The target is a bacterial HEAT repeat domain-containing protein, or possibly one domain of it. The site is a helical surface that mixes nonpolar side chains with polar and charged ones, and the binder is a nanobody. All structures and binding effects described here come from calculation, not from experiment.

Target sequence: MATEKDRQIVQMLDALGAPNHSDPATRTESLLRTVGVWEVAHRLRPLLAERPAETTAFLEYLTEKHPAAADRIHILLTATKGEDKELLKREFGGD

Starting nanobody sequence: QVQLQESGGGLVQPGGSLRLSCAASGRTDNDYTMGWFRQAPGKGREFVASIVWSDGSTDYTDSVKGRFTISRDNAKNTMYLQMNNLKPEDTATYYCARSDLDILLSHSKLYDHWGQGTQVTVSS

This is the structural model for those sequences.
Amino acid sequence: MATEKDRQIVQMLDALGAPNHSDPATRTESLLRTVGVWEVAHRLRPLLAERPAETTAFLEYLTEKHPAAADRIHILLTATKGEDKELLKREFGGD
Amino acid sequence: QVQLQESGGGLVQPGGSLRLSCAASGRTDNDYTMGWFRQAPGKGREFVASIVWSDGSTDYTDSVKGRFTISRDNAKNTMYLQMNNLKPEDTATYYCARSDLDILLSHSKLYDHWGQGTQVTVSS
């Protein structure tokens, strides 16, 4: 039986447009590889408000399983709250 | 920059109560989440409770549900933790923390700003 957190992670992968695959870990790795952390953060930004519980589950999953990507995504997600957005785009890539 | 200052810790007998406060200074937007974490000697930092500042949504770790209540006072820019029916296992340094994300979060790495901690000791 999938846990509630596992279900929320799958729902977030669907919302983020991750490639279809039988397991969430492979979907996550493929998403990160194909679109990169900048694009993942861009897609996540509206979901913070629209799907808060699923976003929480996904960010905590990334923090555990993909800590380097999670750190970069966290910085990108919080940049509009007073960080230098132009500097962060140079460090982590842009559109 | 955001600065966080905890207060209200102390020594209390089992079954007693304490109220912790966390005063925030610096930036004053409302799009953030605050939380309480605790750390006992020799252990990692454990999530206790969180509150989304804008809408007041809360979450608690299972071991404190029904005993602890997190709250906020927007006018004072202060978060509180009311701790009732304290047990020896609640003994720890309690840290207030703030995330610049405005969703409920329980993982310490998702919190961006930390206070220095206040000691709570529950002992006979």

Residues are numbered sequentially along each chain, not by an antibody scheme. The starting nanobody meets the target mainly through CDR3, between Asp100 and Asp112, with a further contact from Asp31 in CDR1. Every swap is in the nanobody, and each trial is compared with the current lead, initially the starting design.

## Trial 1: I103F

Ile103 in CDR3 rests against the target's Leu48, Pro52, Thr55 and Thr56. With I103F, the design is predicted to bind far worse. No reliable pose emerges, so there are no new contacts to inspect. Phenylalanine is also hydrophobic, but its rigid ring may be too bulky for this spot.

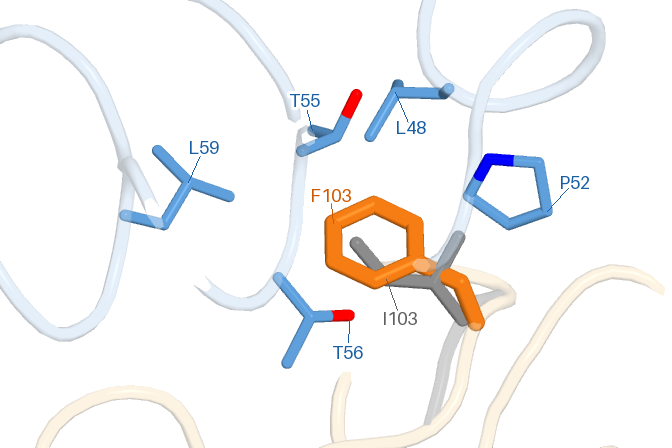
I103F laid onto the earlier design's pose near target Leu48, Pro52, Thr55 and Thr56, with the old side chain gray, the new one orange and target residues blue. Only one of the repeated predictions is pictured each time, with dashes for its possible hydrogen bonds; some don't hold up in repeat predictions, and the text doesn't count them.

## Trial 2: D31Y and D112N

Asp31 makes a backbone hydrogen bond with target Lys81, while Asp112 lies against target His74 and hydrogen-bonds to it. The calculation disfavors the pair of swaps, and the variant's placement is uncertain. Each swap removes a negative charge near a basic or potentially basic target residue, which may matter, but their effects cannot be separated.

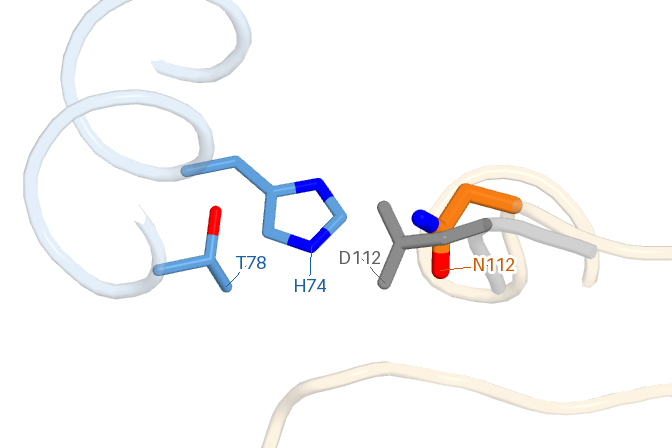
D112N beside target His74 and Thr78.

## Trial 3: S106H

Ser106 in CDR3 hydrogen-bonds to target Glu60, in part through backbone atoms. S106H is predicted to bind better and becomes the current lead. Histidine preserves those bonds and also leans against Glu60, probably benefiting from a ring that offers both a polar group and more surface. The gain comes despite the loss of a salt bridge between binder Lys109 and target Asp71.

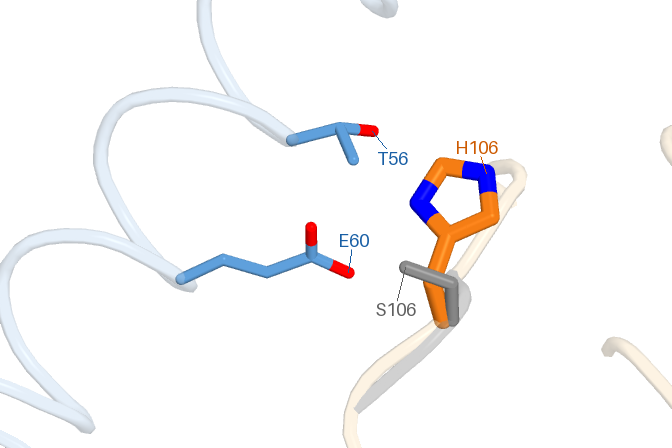
S106H with target Thr56 and Glu60.

## Trial 4: I103L

This swap exchanges Ile103, seated on target Leu48, Pro52, Thr55 and Thr56, for its isomer. Predicted binding is worse. Leucine keeps the other contacts but misses Thr56. Nearby, binder Leu104 loses its backbone hydrogen bond to Thr56, and His106 and His107 each give up part of their contact with target Glu60. Moving the side-chain branch seems enough to unsettle the adjoining loop.

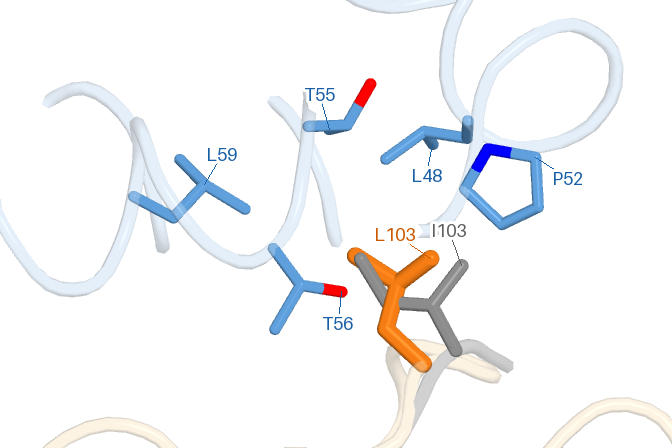
I103L among target Leu48, Pro52, Thr55, Thr56 and Leu59.

## Trial 5: I103F

Phenylalanine again replaces Ile103 on the target's Leu48, Pro52, Thr55 and Thr56 patch, now with His106 present. The calculation strongly disfavors it and finds no dependable pose. The repeated result suggests a local problem of fit that His106 cannot offset.

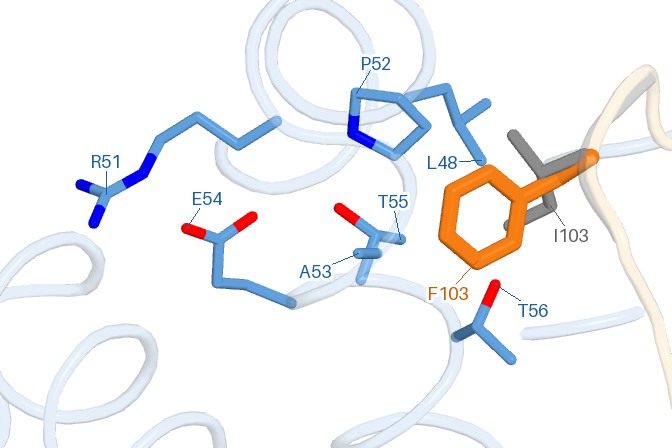
I103F laid onto the earlier design's pose, near target Leu48, Pro52, Thr55 and Thr56.

## Trial 6: D31Y and L110W

In the current lead, Asp31 only grazes target Lys81, and Leu110 in CDR3 contacts target Leu59, Glu60 and His74. The double swap is predicted to bind worse.

Tyr31 forms a backbone hydrogen bond with Lys81. Trp110 leaves Glu60, covers target Leu59, Thr63, Ala70 and His74, and makes a backbone hydrogen bond with His74. Binder Lys109 also bonds to His74 and regains its salt bridge with Asp71. However, binder Leu101 loses target Leu48 and His74, and Ile103 loses Thr56. The large ring may pry the loop from its nonpolar seat, although Tyr31 could also contribute.

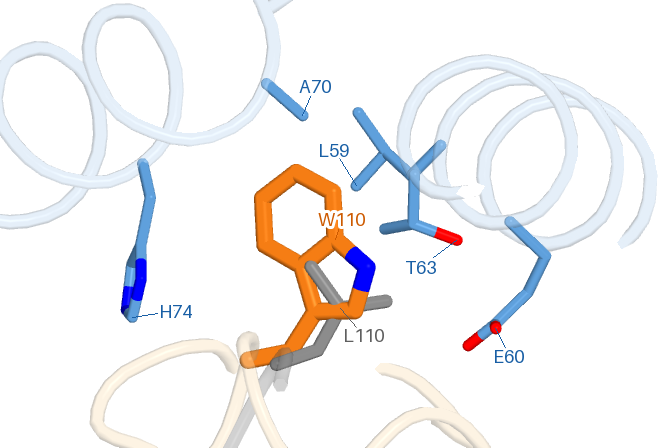
L110W with target Leu59, Glu60, Thr63, Ala70 and His74.

## Trial 7: D100L and L104V

Within CDR3, Asp100 sits against target Thr78, and Leu104 makes a backbone hydrogen bond with target Thr56. The calculation favors the combination, which joins S106H in the current lead.

Leu100 retains Thr78 and adds packing and a backbone hydrogen bond with target Lys81. Val104 keeps the bond to Thr56, and binder His107 now reaches target Glu64. Leucine plausibly suits the methyl group of threonine and the hydrocarbon stem of lysine better than aspartate does, but neither swap is tested alone.

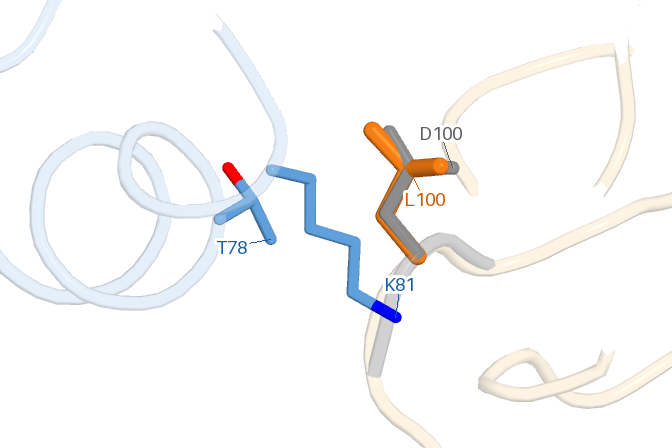
D100L next to target Thr78 and Lys81.

## Trial 8: D31N and I103T

Asp31 once more has its backbone hydrogen bond with target Lys81, and Ile103 lies on target Leu48, Pro52, Thr55 and Thr56. This variant is predicted to bind far worse and cannot be placed with confidence. Threonine branches like isoleucine but is shorter and polar, so it may leave the patch poorly covered. A cost from D31N cannot be excluded.

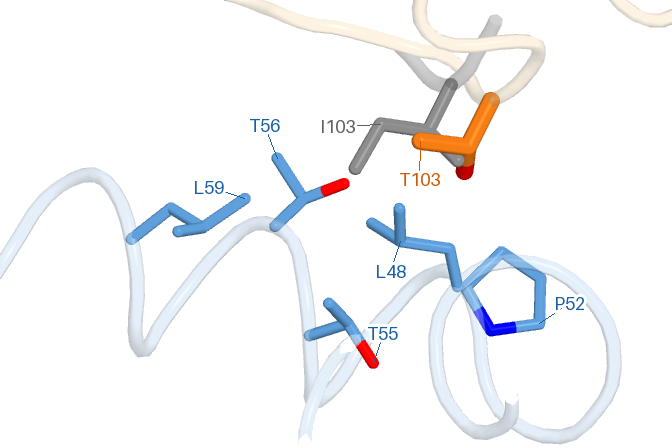
I103T facing target Leu48, Pro52, Thr55 and Thr56.

## Trial 9: L100Q and L105I

Leu100 contacts target Thr78 and Lys81, whereas Leu105 only brushes target Thr56 and Glu60. Together the swaps are disfavored by the calculation. Gln100 keeps Thr78 and the backbone bond with Lys81 but no longer packs against that lysine, and Ile105 just skims Glu60. Binder Leu110 also loses contact with Glu60, and Asp112 its packing on target His74. Reduced nonpolar contact at position 100 is a plausible cause, though L105I may share responsibility.

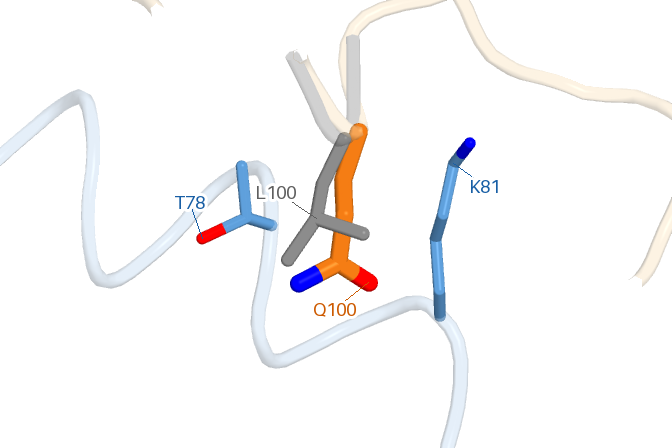
L100Q with target Thr78 and Lys81.

## Trial 10: H107L

His107 in CDR3 spans target Glu60, Thr63 and Glu64, with a backbone hydrogen bond to Glu60 and a hydrogen bond to Glu64. H107L is predicted to bind worse. Leucine still touches Glu60 and Thr63, but the hydrogen bonds and the Glu64 contact vanish, and binder Leu110 parts from target Leu59. This acidic stretch appears to need hydrogen bonding as well as packing.

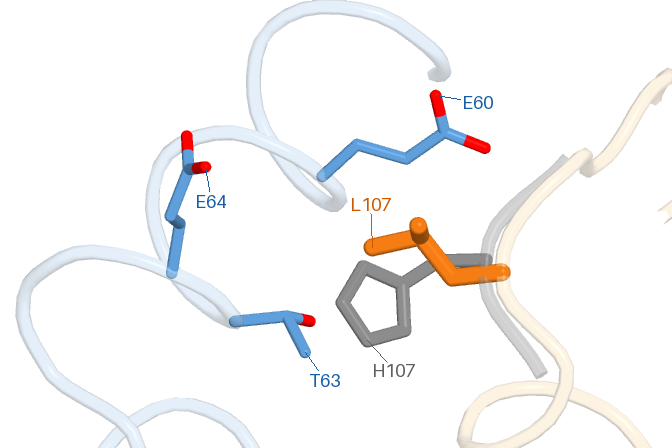
H107L alongside target Glu60, Thr63 and Glu64.

## Trial 11: L101T

Leu101 in CDR3 nestles among target Leu48, His74, Leu77 and Thr78. L101T is strongly disfavored by the calculation, which yields no trustworthy pose. Threonine probably falls short of the target's leucines and brings a hydroxyl into largely nonpolar surroundings.

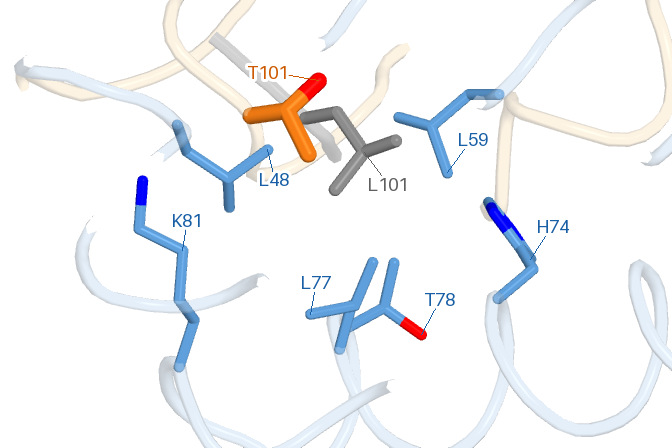
L101T among target Leu48, His74, Leu77 and Thr78.

## Trial 12: I103R

Arginine replaces Ile103 where it meets target Leu48, Pro52, Thr55 and Thr56. Predicted binding becomes far worse, and the pose is unresolved. None of those residues can neutralize a positive charge, and the long side chain is likely a poor fit. Taken together, the variants here point to a need for both nonpolar character and a particular shape.

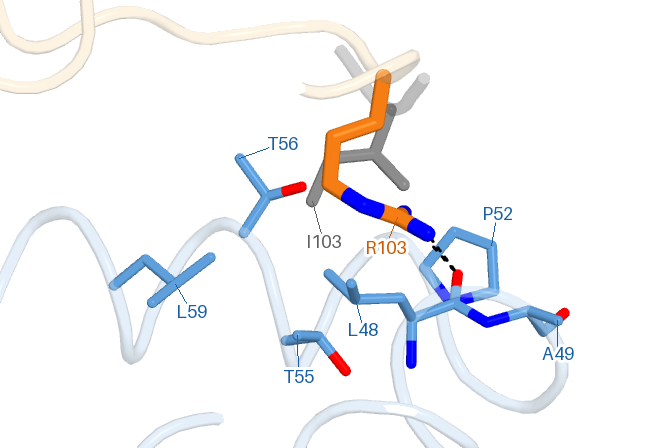
I103R near target Leu48, Pro52, Thr55 and Thr56.

## Trial 13: D29E and L101N

Asp29 in CDR1 has only marginal contact with target Lys81, while Leu101 is surrounded by target Leu48, His74, Leu77 and Thr78. The pair is predicted to bind far worse, with no reliable placement. A polar amide in the nonpolar seat of Leu101 is the likelier cause, although this trial does not separate the swaps.

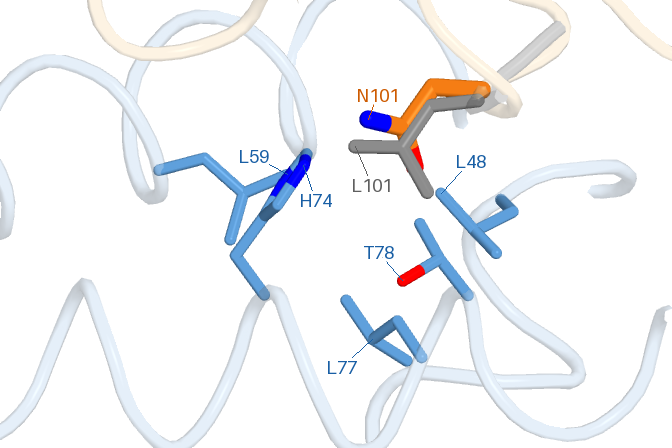
L101N laid onto the earlier design's pose, with target Leu48, His74, Leu77 and Thr78.

## Trial 14: D29E

Here Asp29, at the fringe of target Lys81, is swapped on its own. Predicted binding is essentially unchanged, and the current lead is retained. Glu29 keeps the same charge and the same faint contact. This neutral result implicates L101N in the previous trial's loss.

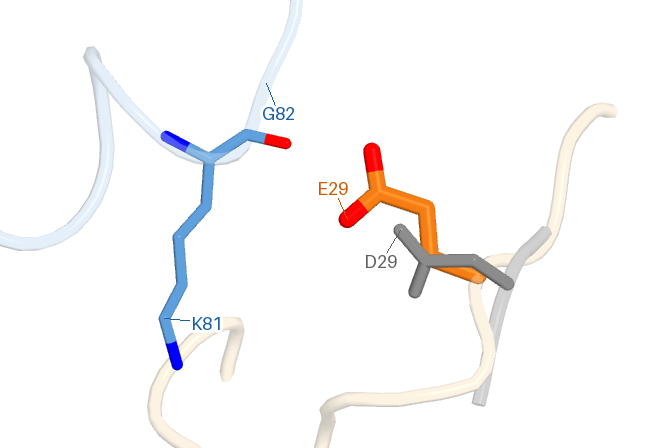
D29E near target Lys81 and Gly82.

## Trial 15: L105N and H107R

Leu105 lightly touches target Thr56 and Glu60, and His107 contacts target Glu60, Thr63 and Glu64, hydrogen-bonding with both glutamates. The calculation strongly disfavors these swaps and gives no credible pose. Arginine might be expected to suit the glutamates, but it may not reproduce histidine's geometry, or Asn105 may disturb the loop. No contacts are available to decide.

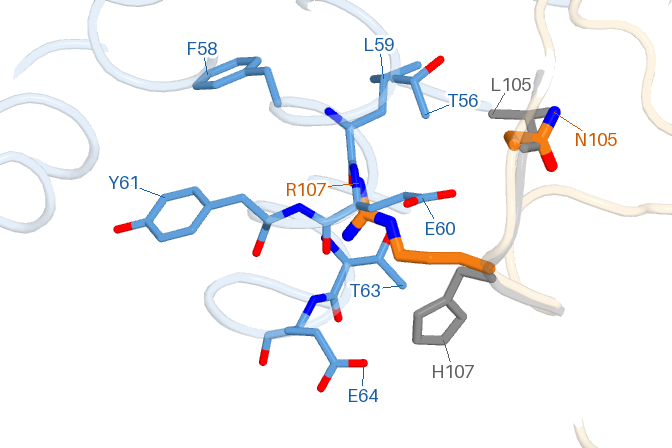
H107R and L105N laid onto the earlier design's pose, near target Thr56, Glu60, Thr63 and Glu64.

## Trial 16: L100I and L101I

Leu100 lies on target Thr78 and Lys81, and Leu101 on target Leu48, His74, Leu77 and Thr78. With isoleucine at both positions, the design is predicted to bind far worse. Ile100 keeps only Thr78, Ile101 keeps only His74 and Leu77, and binder Asp112 no longer packs against His74. Since size and hydrophobicity are conserved, branching closer to the backbone is the likely problem, at either position or both.

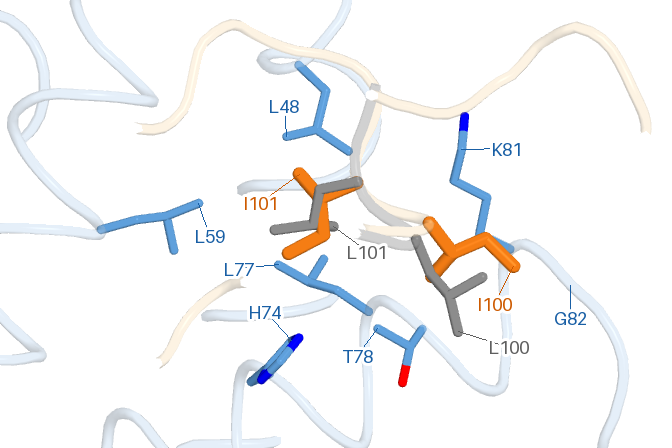
L100I and L101I with target Leu48, His74, Leu77, Thr78 and Lys81.

## The final design

The best design overall comes from trial 7 and carries D100L, L104V and S106H. It is predicted to bind far better than the starting nanobody. Its modelled interface is confident and includes the salt bridge between binder Lys109 and target Asp71.

Final nanobody sequence: QVQLQESGGGLVQPGGSLRLSCAASGRTDNDYTMGWFRQAPGKGREFVASIVWSDGSTDYTDSVKGRFTISRDNAKNTMYLQMNNLKPEDTATYYCARSLLDIVLHHSKLYDHWGQGTQVTVSS

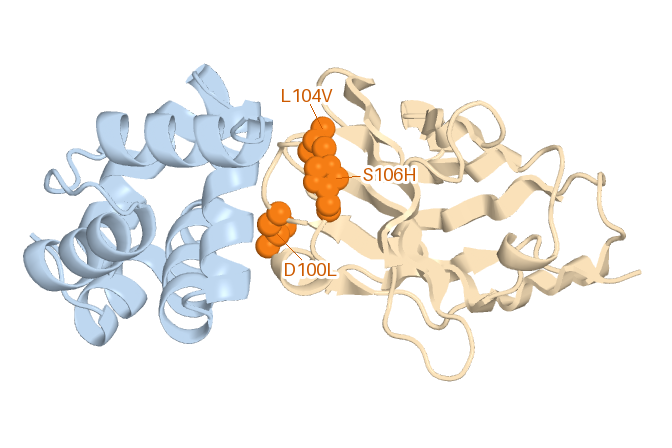
The whole final complex, with the target pale blue, the binder pale orange and side chains that differ from the start as orange spheres.

## What the target wants from a binder

The predictions favor a CDR3 anchored by aliphatic side chains of specific shape. Binder Leu101 fits among target Leu48, His74, Leu77 and Thr78, and Ile103 covers target Leu48, Pro52, Thr55 and Thr56. Leucine at position 100, favored together with Val104, extends the packing to target Lys81.

Along target Glu60 and Glu64, the calculation favors histidines at binder positions 106 and 107, which can both pack and hydrogen-bond. Binder Leu110 on target Leu59, Asp112 at target His74 and Lys109 at target Asp71 support the interface, though none is varied alone. Peripheral position 29 accepts either acidic residue.

The predictions argue against polar residues at position 101, aromatic or charged ones at 103, and replacing His107 with a purely nonpolar leucine. They also argue against treating leucine and isoleucine as interchangeable, and against adding bulk that gains contacts while dislodging Leu101 and Ile103.